The starting design was a nanobody of 124 residues, and it had no dependable predicted position on its target, D-alanine--poly(phosphoribitol) ligase subunit 2 from the FCB group of bacteria. All structures and effects on binding described here came from computer prediction, not from laboratory tests.

Target sequence: MKERILLVFKRTFELETVDESISQKNCDKWDSMNHLNLIVEFETEFEITIEPEEMGIMKDFKTIETIISRKL

Starting nanobody: QVQLQESGGGLVQAGGSLRLSCAASEHTDNIKIAGWFRQAPGKEREFVAAIFVQWGVAYYADSVKGRFTISRDNAKRTQYLQMSSLKPEDTAVYYCAAKILVPRGGSLRNFDYWGQGTQVTVSS

The two are predicted to dock like this:
């Protein structure tokens, strides 16, 4: 669910606007601490478990959407 | 109530190594994230490392990647920061921290419990 993913980014990074172009490379707010925050917030929001190997590749919106979709 | 106490700080030469320990009191079985932060004089406290207690997955600030290792011994209720290849810019007061619950909408920058800090000084 794209809207829910965007809301998680907004509240986790404390950003007013976020779109599907967000990535670790283009977002200054996406540091190591916020990466941890993001993983935990996605697990809570979608009631899923994110595996260690998935945590390392969750670096843009498309990859995150793919991982979450596979676990629903 | 969780009480955190750091140990292992001190003076070390550049290029040296130091291991910090942080012991927790009662109720540590519910810690979700264990972390280390540091603060140099006149600067804001910055993130150093954190570990998911359940999975042992660790994250590091870019400035310490490859040099520092966070670990945790759940049986001893103790978290560690192994620091290697130390530089003068690593000089700071180091704080351990713990998060016992990660509620929806919460932030890991607001850890629930903090230690008193231990001084690490790296001389050139």
């Amino acid at each position: 669910m794209k809207e829910r993913i965007l809301l998680v980014f907004k509240r986790t990074f404390e950003l007013e606007t976020v779109d599907e172009s967000i990535s670790q490379k283009n977002c200054d707010k996406w540091d190591s601490m916020n990466h941890l925050n993001l993983i935990v917030e996605f697990e809570t929001e979608f009631e899923i478990t994110i595996e260690p190997e998935e945590m390392g590749i969750m670096k843009d919106f498309k990859t995150i959407e793919t991982i979450i979709s596979r676990k629903l | 109530q969780v009480q955190l106490q750091e140990s292992g700080g001190g003076l070390v030469q550049a290029g040296g190594s130091l291991r910090l320990s942080c012991a927790a009191s009662e109720h540590t079985d519910n810690i979700k994230i264990a972390g280390w932060f540091r603060q140099a004089p006149g600067k804001e406290r910055e993130f150093v490392a954190a570990i998911f207690v359940q999975w042992g997955v660790a994250y590091y600030a870019d400035s310490v990647k490859g040099r520092f290792t966070i670990s945790r011994d759940n049986a001893k209720r103790t978290q560690y920061l192994q620091m290697s290849s130390l530089k003068p810019e690593d000089t700071a007061v180091y704080y351990c921290a713990a998060k016992i619950l990660v509620p929806r909408g919460g932030s890991l920058r607001n850890f629930d419990y903090w230690g008193q800090g231990t001084q690490v000084t790296v001389s050139s």

Residues are numbered sequentially along each chain, not by an antibody numbering scheme. Each variant was made from the best design so far and compared with it, and all mutations were in the binder.

The first variant changed Trp55 to Asn in CDR2, and it was predicted to bind more weakly than the starting design. A large aromatic side chain had given way to a small polar amide. Neither design had a reliable placement on the target, so no particular contact could account for the decline.

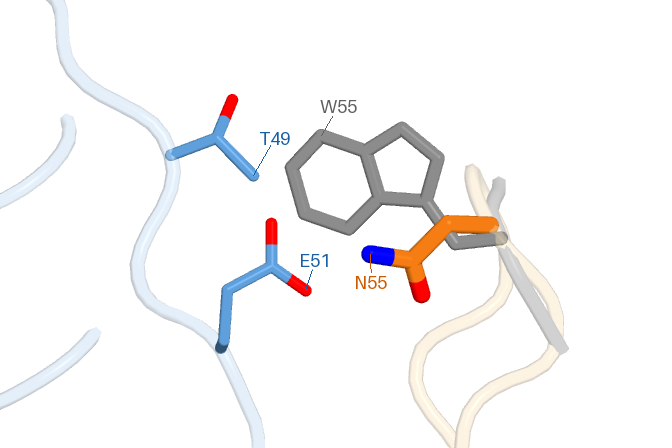
Trp55 to Asn near target Thr49 and Glu51, with the old binder laid onto the new pose, the old side chain in gray, the new one in orange and target residues in blue. Dashes in these pictures mark polar contacts in a single prediction; the discussion ignores those that don't recur across predictions.

The binder bearing Tyr59 to Leu in CDR2 and Gly105 to Arg in CDR3 was expected to stick to the target less well than the starting design. One mutation removed an aromatic ring, and the other put a long, charged side chain at a flexible loop position. The pose remained uncertain, and the cost could not be assigned to either one.

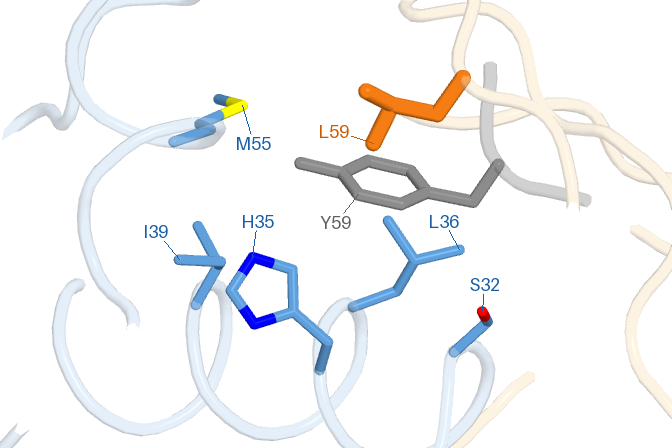
Tyr59 to Leu, with target Ser32, His35, Leu36, Ile39 and Met55.

For Ser107 to Asn in CDR3, the prediction was essentially no change in binding. One small polar side chain replaced another, and the binder still found no settled position.

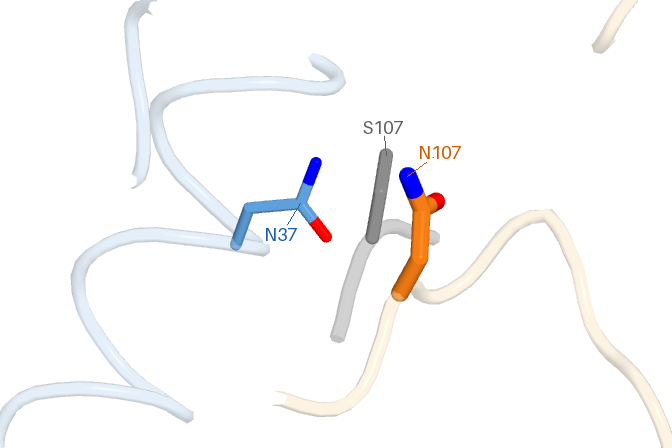
Ser107 to Asn, with target Asn37.

Carrying Tyr59 to Met, the modelled complex appeared less stable than that of the starting design. Methionine keeps some hydrophobic bulk but lacks the flat ring and hydroxyl of tyrosine. With the placement unresolved, there were no trustworthy contacts to show whether that mattered.

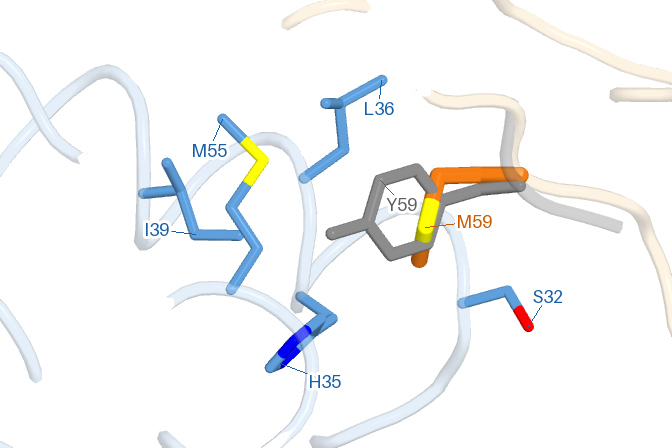
Tyr59 to Met, with target Ser32, His35, Leu36, Ile39 and Met55.

With Val102 to Tyr in CDR3, the binder was predicted to bind about as strongly as the starting design. Tyrosine is common in antibody interfaces because it can both pack and form hydrogen bonds, but adding one here did not anchor the binder.

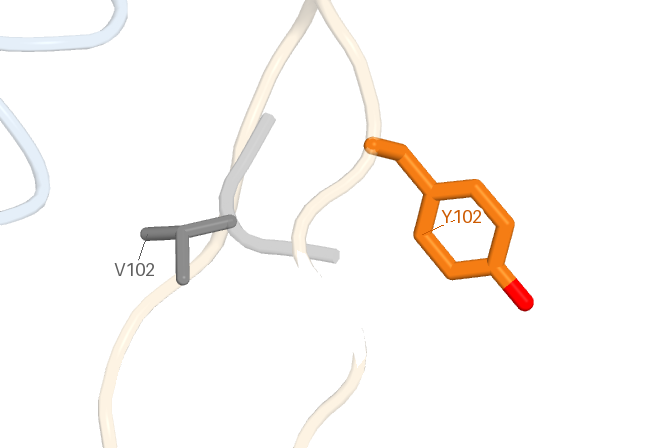
Val102 to Tyr, with the old binder laid onto the new pose and no target residue close enough to draw.

The binder bearing Phe52 to Tyr in CDR2 and Lys99 to Arg in CDR3 was computed to hold the target about as well as the starting design. Both mutations were conservative, one adding a hydroxyl to a ring and the other keeping a positive charge. Together they left the pose undefined.

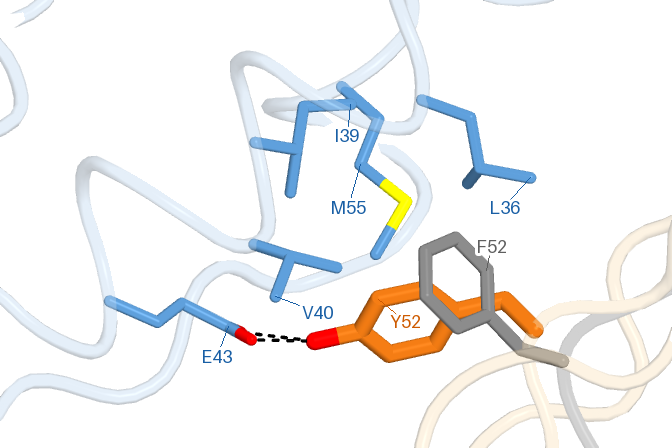
Phe52 to Tyr, with target Leu36, Ile39, Val40, Glu43 and Met55.

Phe52 to Arg also had little effect on predicted binding. This was a much bigger chemical change, from a hydrophobic ring to a long, positively charged chain. The target is rich in glutamates, but the extra charge did not bring the binder into a definite position.

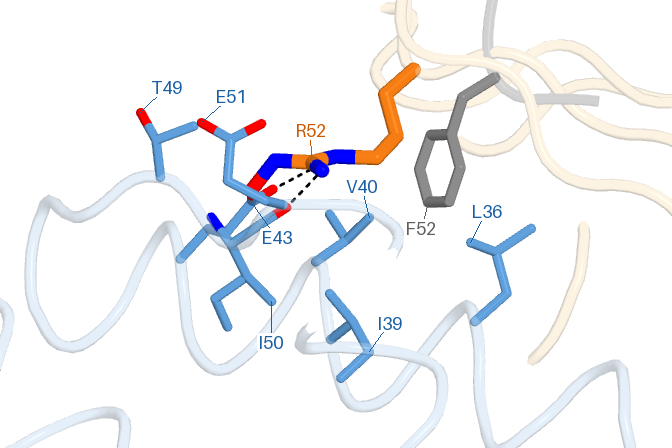
Phe52 to Arg, with target Leu36, Ile39, Val40, Glu43, Thr49, Ile50 and Glu51.

With Tyr59 to Thr, the predicted complex looked about as stable as that of the starting design. Since small, polar threonine was tolerated where methionine was not, loss of the ring alone seemed an inadequate explanation for the earlier decline. No dependable contacts were available to clarify the difference.

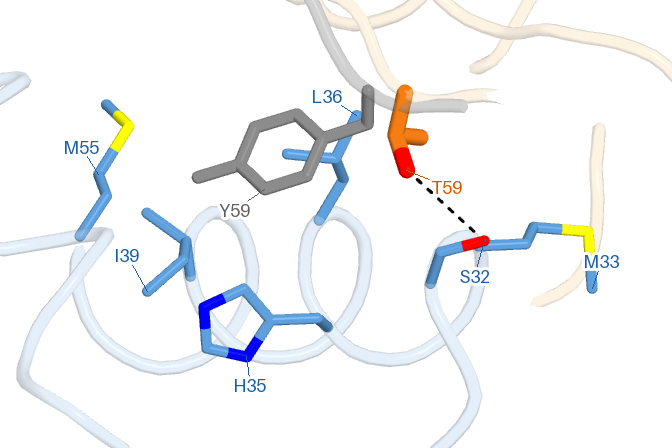
Tyr59 to Thr, with target Ser32, Met33, His35, Leu36, Ile39 and Met55.

The variant with Gly105 to Ile in CDR3 was expected to bind about as strongly as the starting design. A branched side chain restricts the backbone far more than glycine does, yet the pose stayed uncertain. None of the mutations up to this point was kept.

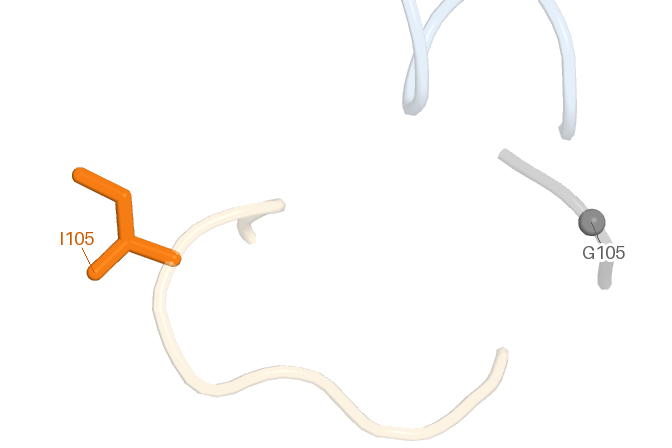
Gly105 to Ile, with the old binder laid onto the new pose and no target residue close enough to draw.

The binder bearing Phe52 to His was predicted to stick to the target better than the starting design, and it became the best design so far. It also took up a well-defined pose, which the phenylalanine version had lacked. His52 packed against target Leu36 and Met55 and formed a hydrogen bond with target Glu43.

This part of the target places a carboxylate beside a hydrophobic patch. Histidine plausibly suited it because its compact ring can lie on nonpolar side chains while donating a hydrogen bond from its edge. Phenylalanine has no such donor, and tyrosine and arginine, which had brought no gain, carry theirs farther from the backbone.

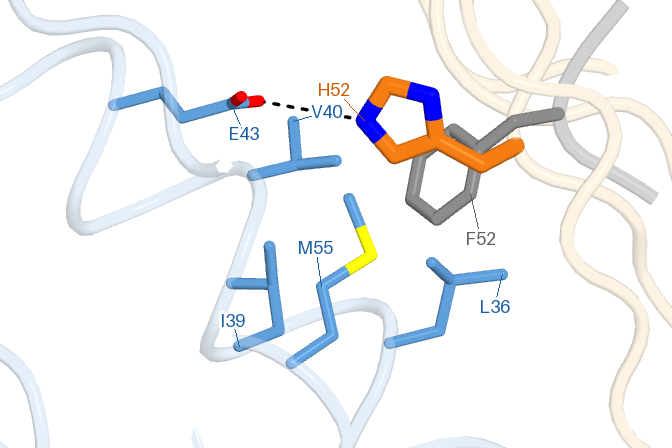
Phe52 to His, with target Leu36, Ile39, Val40, Glu43 and Met55.

For Trp55 to Tyr, made with His52 in place, the prediction was reduced binding. Trp55 had rested against target Thr49, Pro52 and Met55 and formed a hydrogen bond with the backbone of target Ile50. With tyrosine, the binder no longer had a reliable placement. The two aromatic residues differ in shape and in the position of their donor groups, which may be why one could not stand in for the other.

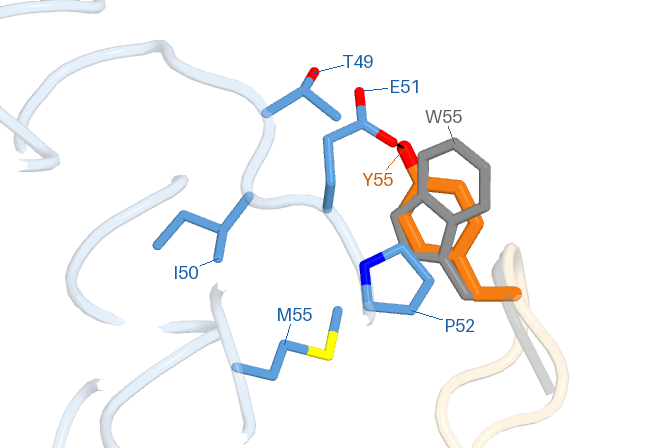
Trp55 to Tyr, with target Thr49, Ile50, Glu51, Pro52 and Met55.

Carrying Arg104 to Lys in CDR3, the modelled complex appeared about as stable as that of the best design so far. The charge was preserved, and neither side chain made a consistent contact with the target.

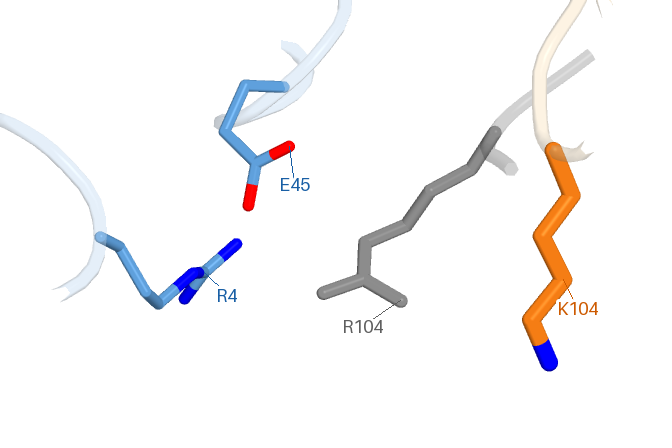
Arg104 to Lys, with target Arg4 and Glu45.

With Arg104 to Phe, the binder was again predicted to bind about as strongly as the best design so far. Phenylalanine did not engage the target in any lasting way either. Tolerance of both a charged chain and an aromatic ring suggested that this position contributed little to the interface, and Arg104 stayed.

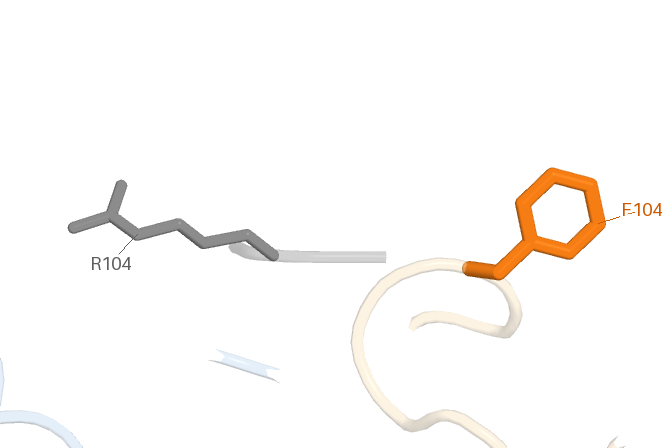
Arg104 to Phe, with the old binder laid onto the new pose and no target residue close enough to draw.

The binder bearing Lys32 to Trp in CDR1 and Arg109 to Asn in CDR3 was expected to hold the target less well than the best design so far. Lys32 had packed against target Val40, and tryptophan kept that contact while also lying against target Glu43. Position 109 had no persistent contact before or after. Both mutations removed a positive charge from a binder facing an acidic target, which might have outweighed the added packing, but their effects could not be separated.

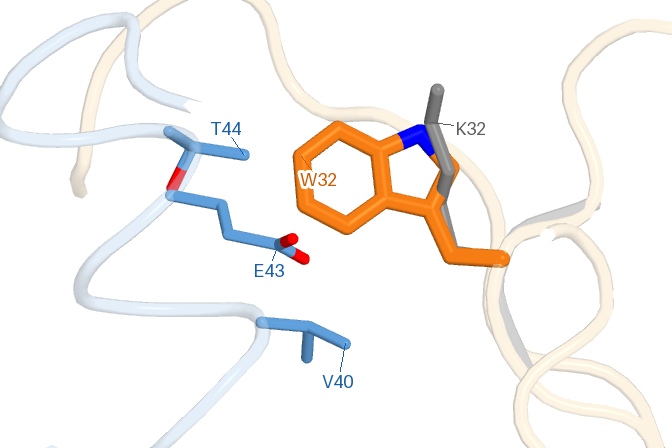
Lys32 to Trp, with target Val40, Glu43 and Thr44.

Tyr59 to Pro left predicted binding about the same, and it was not kept. Tyr59 had packed against target Ser32, His35 and Leu36, and proline retained Ser32 and Leu36 but not His35. Elsewhere, binder His52 lost its hydrogen bond to target Glu43, binder Val57 came away from target Pro52 and Met55, and binder Asn110 gained packing against target Asn37. The contacts did not explain why these losses cost so little, and they cautioned against treating the His52 hydrogen bond as indispensable.

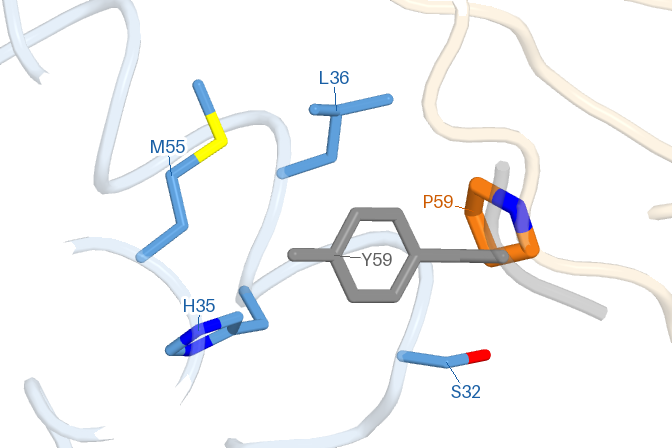
Tyr59 to Pro, with target Ser32, His35, Leu36 and Met55.

Carrying Trp55 to Asn, this time alongside His52, the predicted complex appeared far more stable than that of the best design so far, and the mutation was carried forward. Asparagine kept the packing against target Pro52 but gave up tryptophan's contacts with target Thr49 and Met55 and its hydrogen bond to the Ile50 backbone. Binder Tyr59 now reached target Met55.

A smaller residue may have let CDR2 settle more comfortably against the target, and asparagine is also well suited to tight turns. That remained an inference, since the contacts alone did not account for so large a gain. The same mutation had lowered predicted binding in the starting design, which differed only in having Phe52. Its benefit therefore depended on the residue at position 52, perhaps because histidine first established a pose that could be refined.

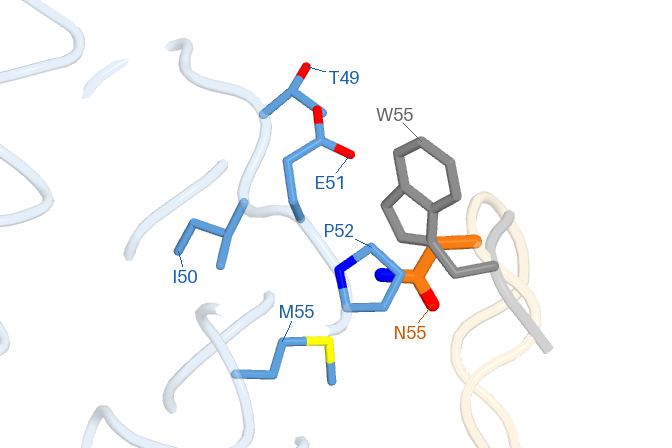
Trp55 to Asn, with target Thr49, Ile50, Glu51, Pro52 and Met55.

The variant with Leu108 to Pro in CDR3 was predicted to bind more weakly than the best design so far. Both leucine and proline packed against target Arg11, but binder Lys99 lost its contact with target Val40. Proline restricts the backbone and lacks an amide hydrogen, so it may have reshaped the loop and passed the cost to another residue.

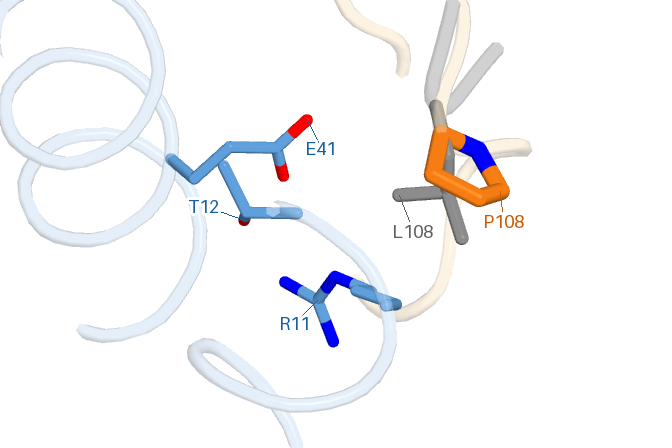
Leu108 to Pro, with target Arg11, Thr12 and Glu41.

The binder bearing Ile51 to Phe in CDR2 was computed to stick less well than the best design so far. Either side chain only grazed target Leu36, and the decline came even though binder Asn55 gained a hydrogen bond to the backbone of target Ile50. The interface contacts thus offered no explanation. This position usually points into the nanobody's own core, where a larger ring could have disturbed the support for CDR2.

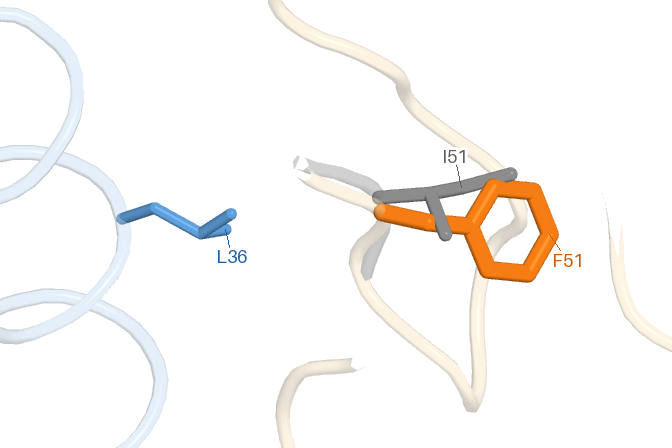
Ile51 to Phe, with target Leu36.

For Lys32 to Arg in CDR1 together with Phe111 to Glu in CDR3, the prediction was enhanced binding, and both mutations were kept. Arg32 preserved lysine's packing against target Val40 and added a salt bridge to target Glu43. Phe111 had packed against target Met33, whereas glutamate made no sustained contact. Binder Asn55 gained a hydrogen bond to the target Ile50 backbone, and binder Asn110 gained one to target Thr44. Meanwhile, binder Lys99 and Leu101 came away from target Val40, and Lys99 lost its salt bridge to target Glu41.

Arginine seemed a good match for this spot, since its aliphatic stem can cover a valine while its charged tip reaches a neighboring carboxylate. Tryptophan had offered packing there without the charge. Neither new mutation was tried alone, however, so the gain belonged to the pair and the rearrangement that came with it.

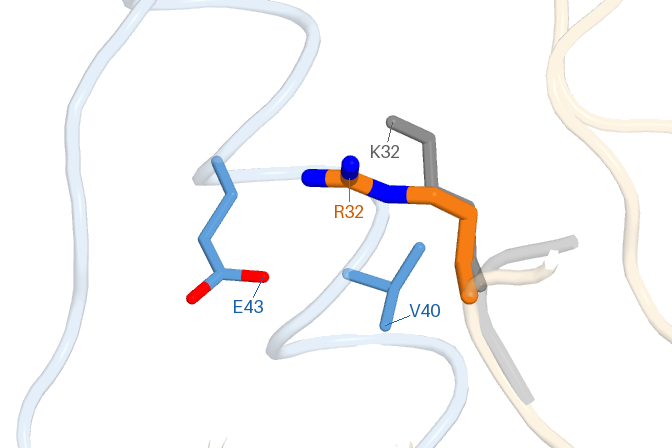
Lys32 to Arg, with target Val40 and Glu43.

That variant was the best design overall. It carried Lys32 to Arg, Phe52 to His, Trp55 to Asn and Phe111 to Glu, had a confidently modelled interface, and was predicted to bind far better than the starting design.

Final nanobody: QVQLQESGGGLVQAGGSLRLSCAASEHTDNIRIAGWFRQAPGKEREFVAAIHVQNGVAYYADSVKGRFTISRDNAKRTQYLQMSSLKPEDTAVYYCAAKILVPRGGSLRNEDYWGQGTQVTVSS

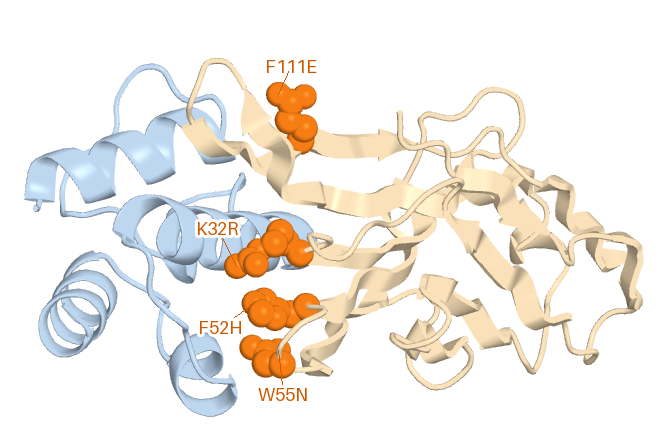
The whole final complex, with the target in pale blue, the binder in pale orange and the side chains that differ from the start as orange spheres.

Taken together, the predictions favored a binder that covers the target's hydrophobic helical surface at Met33, Leu36, Val40 and Met55 and meets the acidic residues beside it with polar groups. Binder Ile33 lay across target Met33, Leu36, Asn37 and Val40, while Ala50 and the framework residues Phe37 and Phe47 gathered around target Met33. Binder Val57 covered target Pro52 and Met55, and Tyr59 covered target Ser32, His35, Leu36 and Met55. In CDR3, Lys99 packed against target Asn37, and Asn110 formed hydrogen bonds with target Glu41 and Thr44. Most of these binder residues were never varied, so the case for nonpolar side chains at the center and polar ones at the rim rested mainly on the modelled structure.

The clearest predicted preferences were in CDR2: a compact ring with a hydrogen-bond donor, histidine, at position 52 near target Leu36, Met55 and Glu43, and, with that in place, a small polar asparagine at position 55 beside target Pro52 and the Ile50 backbone. A long, positive side chain at position 32 suited target Val40 and Glu43, although arginine was only evaluated together with Glu111. The predictions argued against tyrosine at 55, phenylalanine at 51, proline at 108 and methionine at 59, as well as Trp32 paired with Asn109 and Leu59 paired with Arg105. The mutations at 102, 104 and 107 offered no gain. They also favored revisiting a mutation once the binder has a defined pose, because a side chain that lowered predicted binding in one background greatly raised it in another.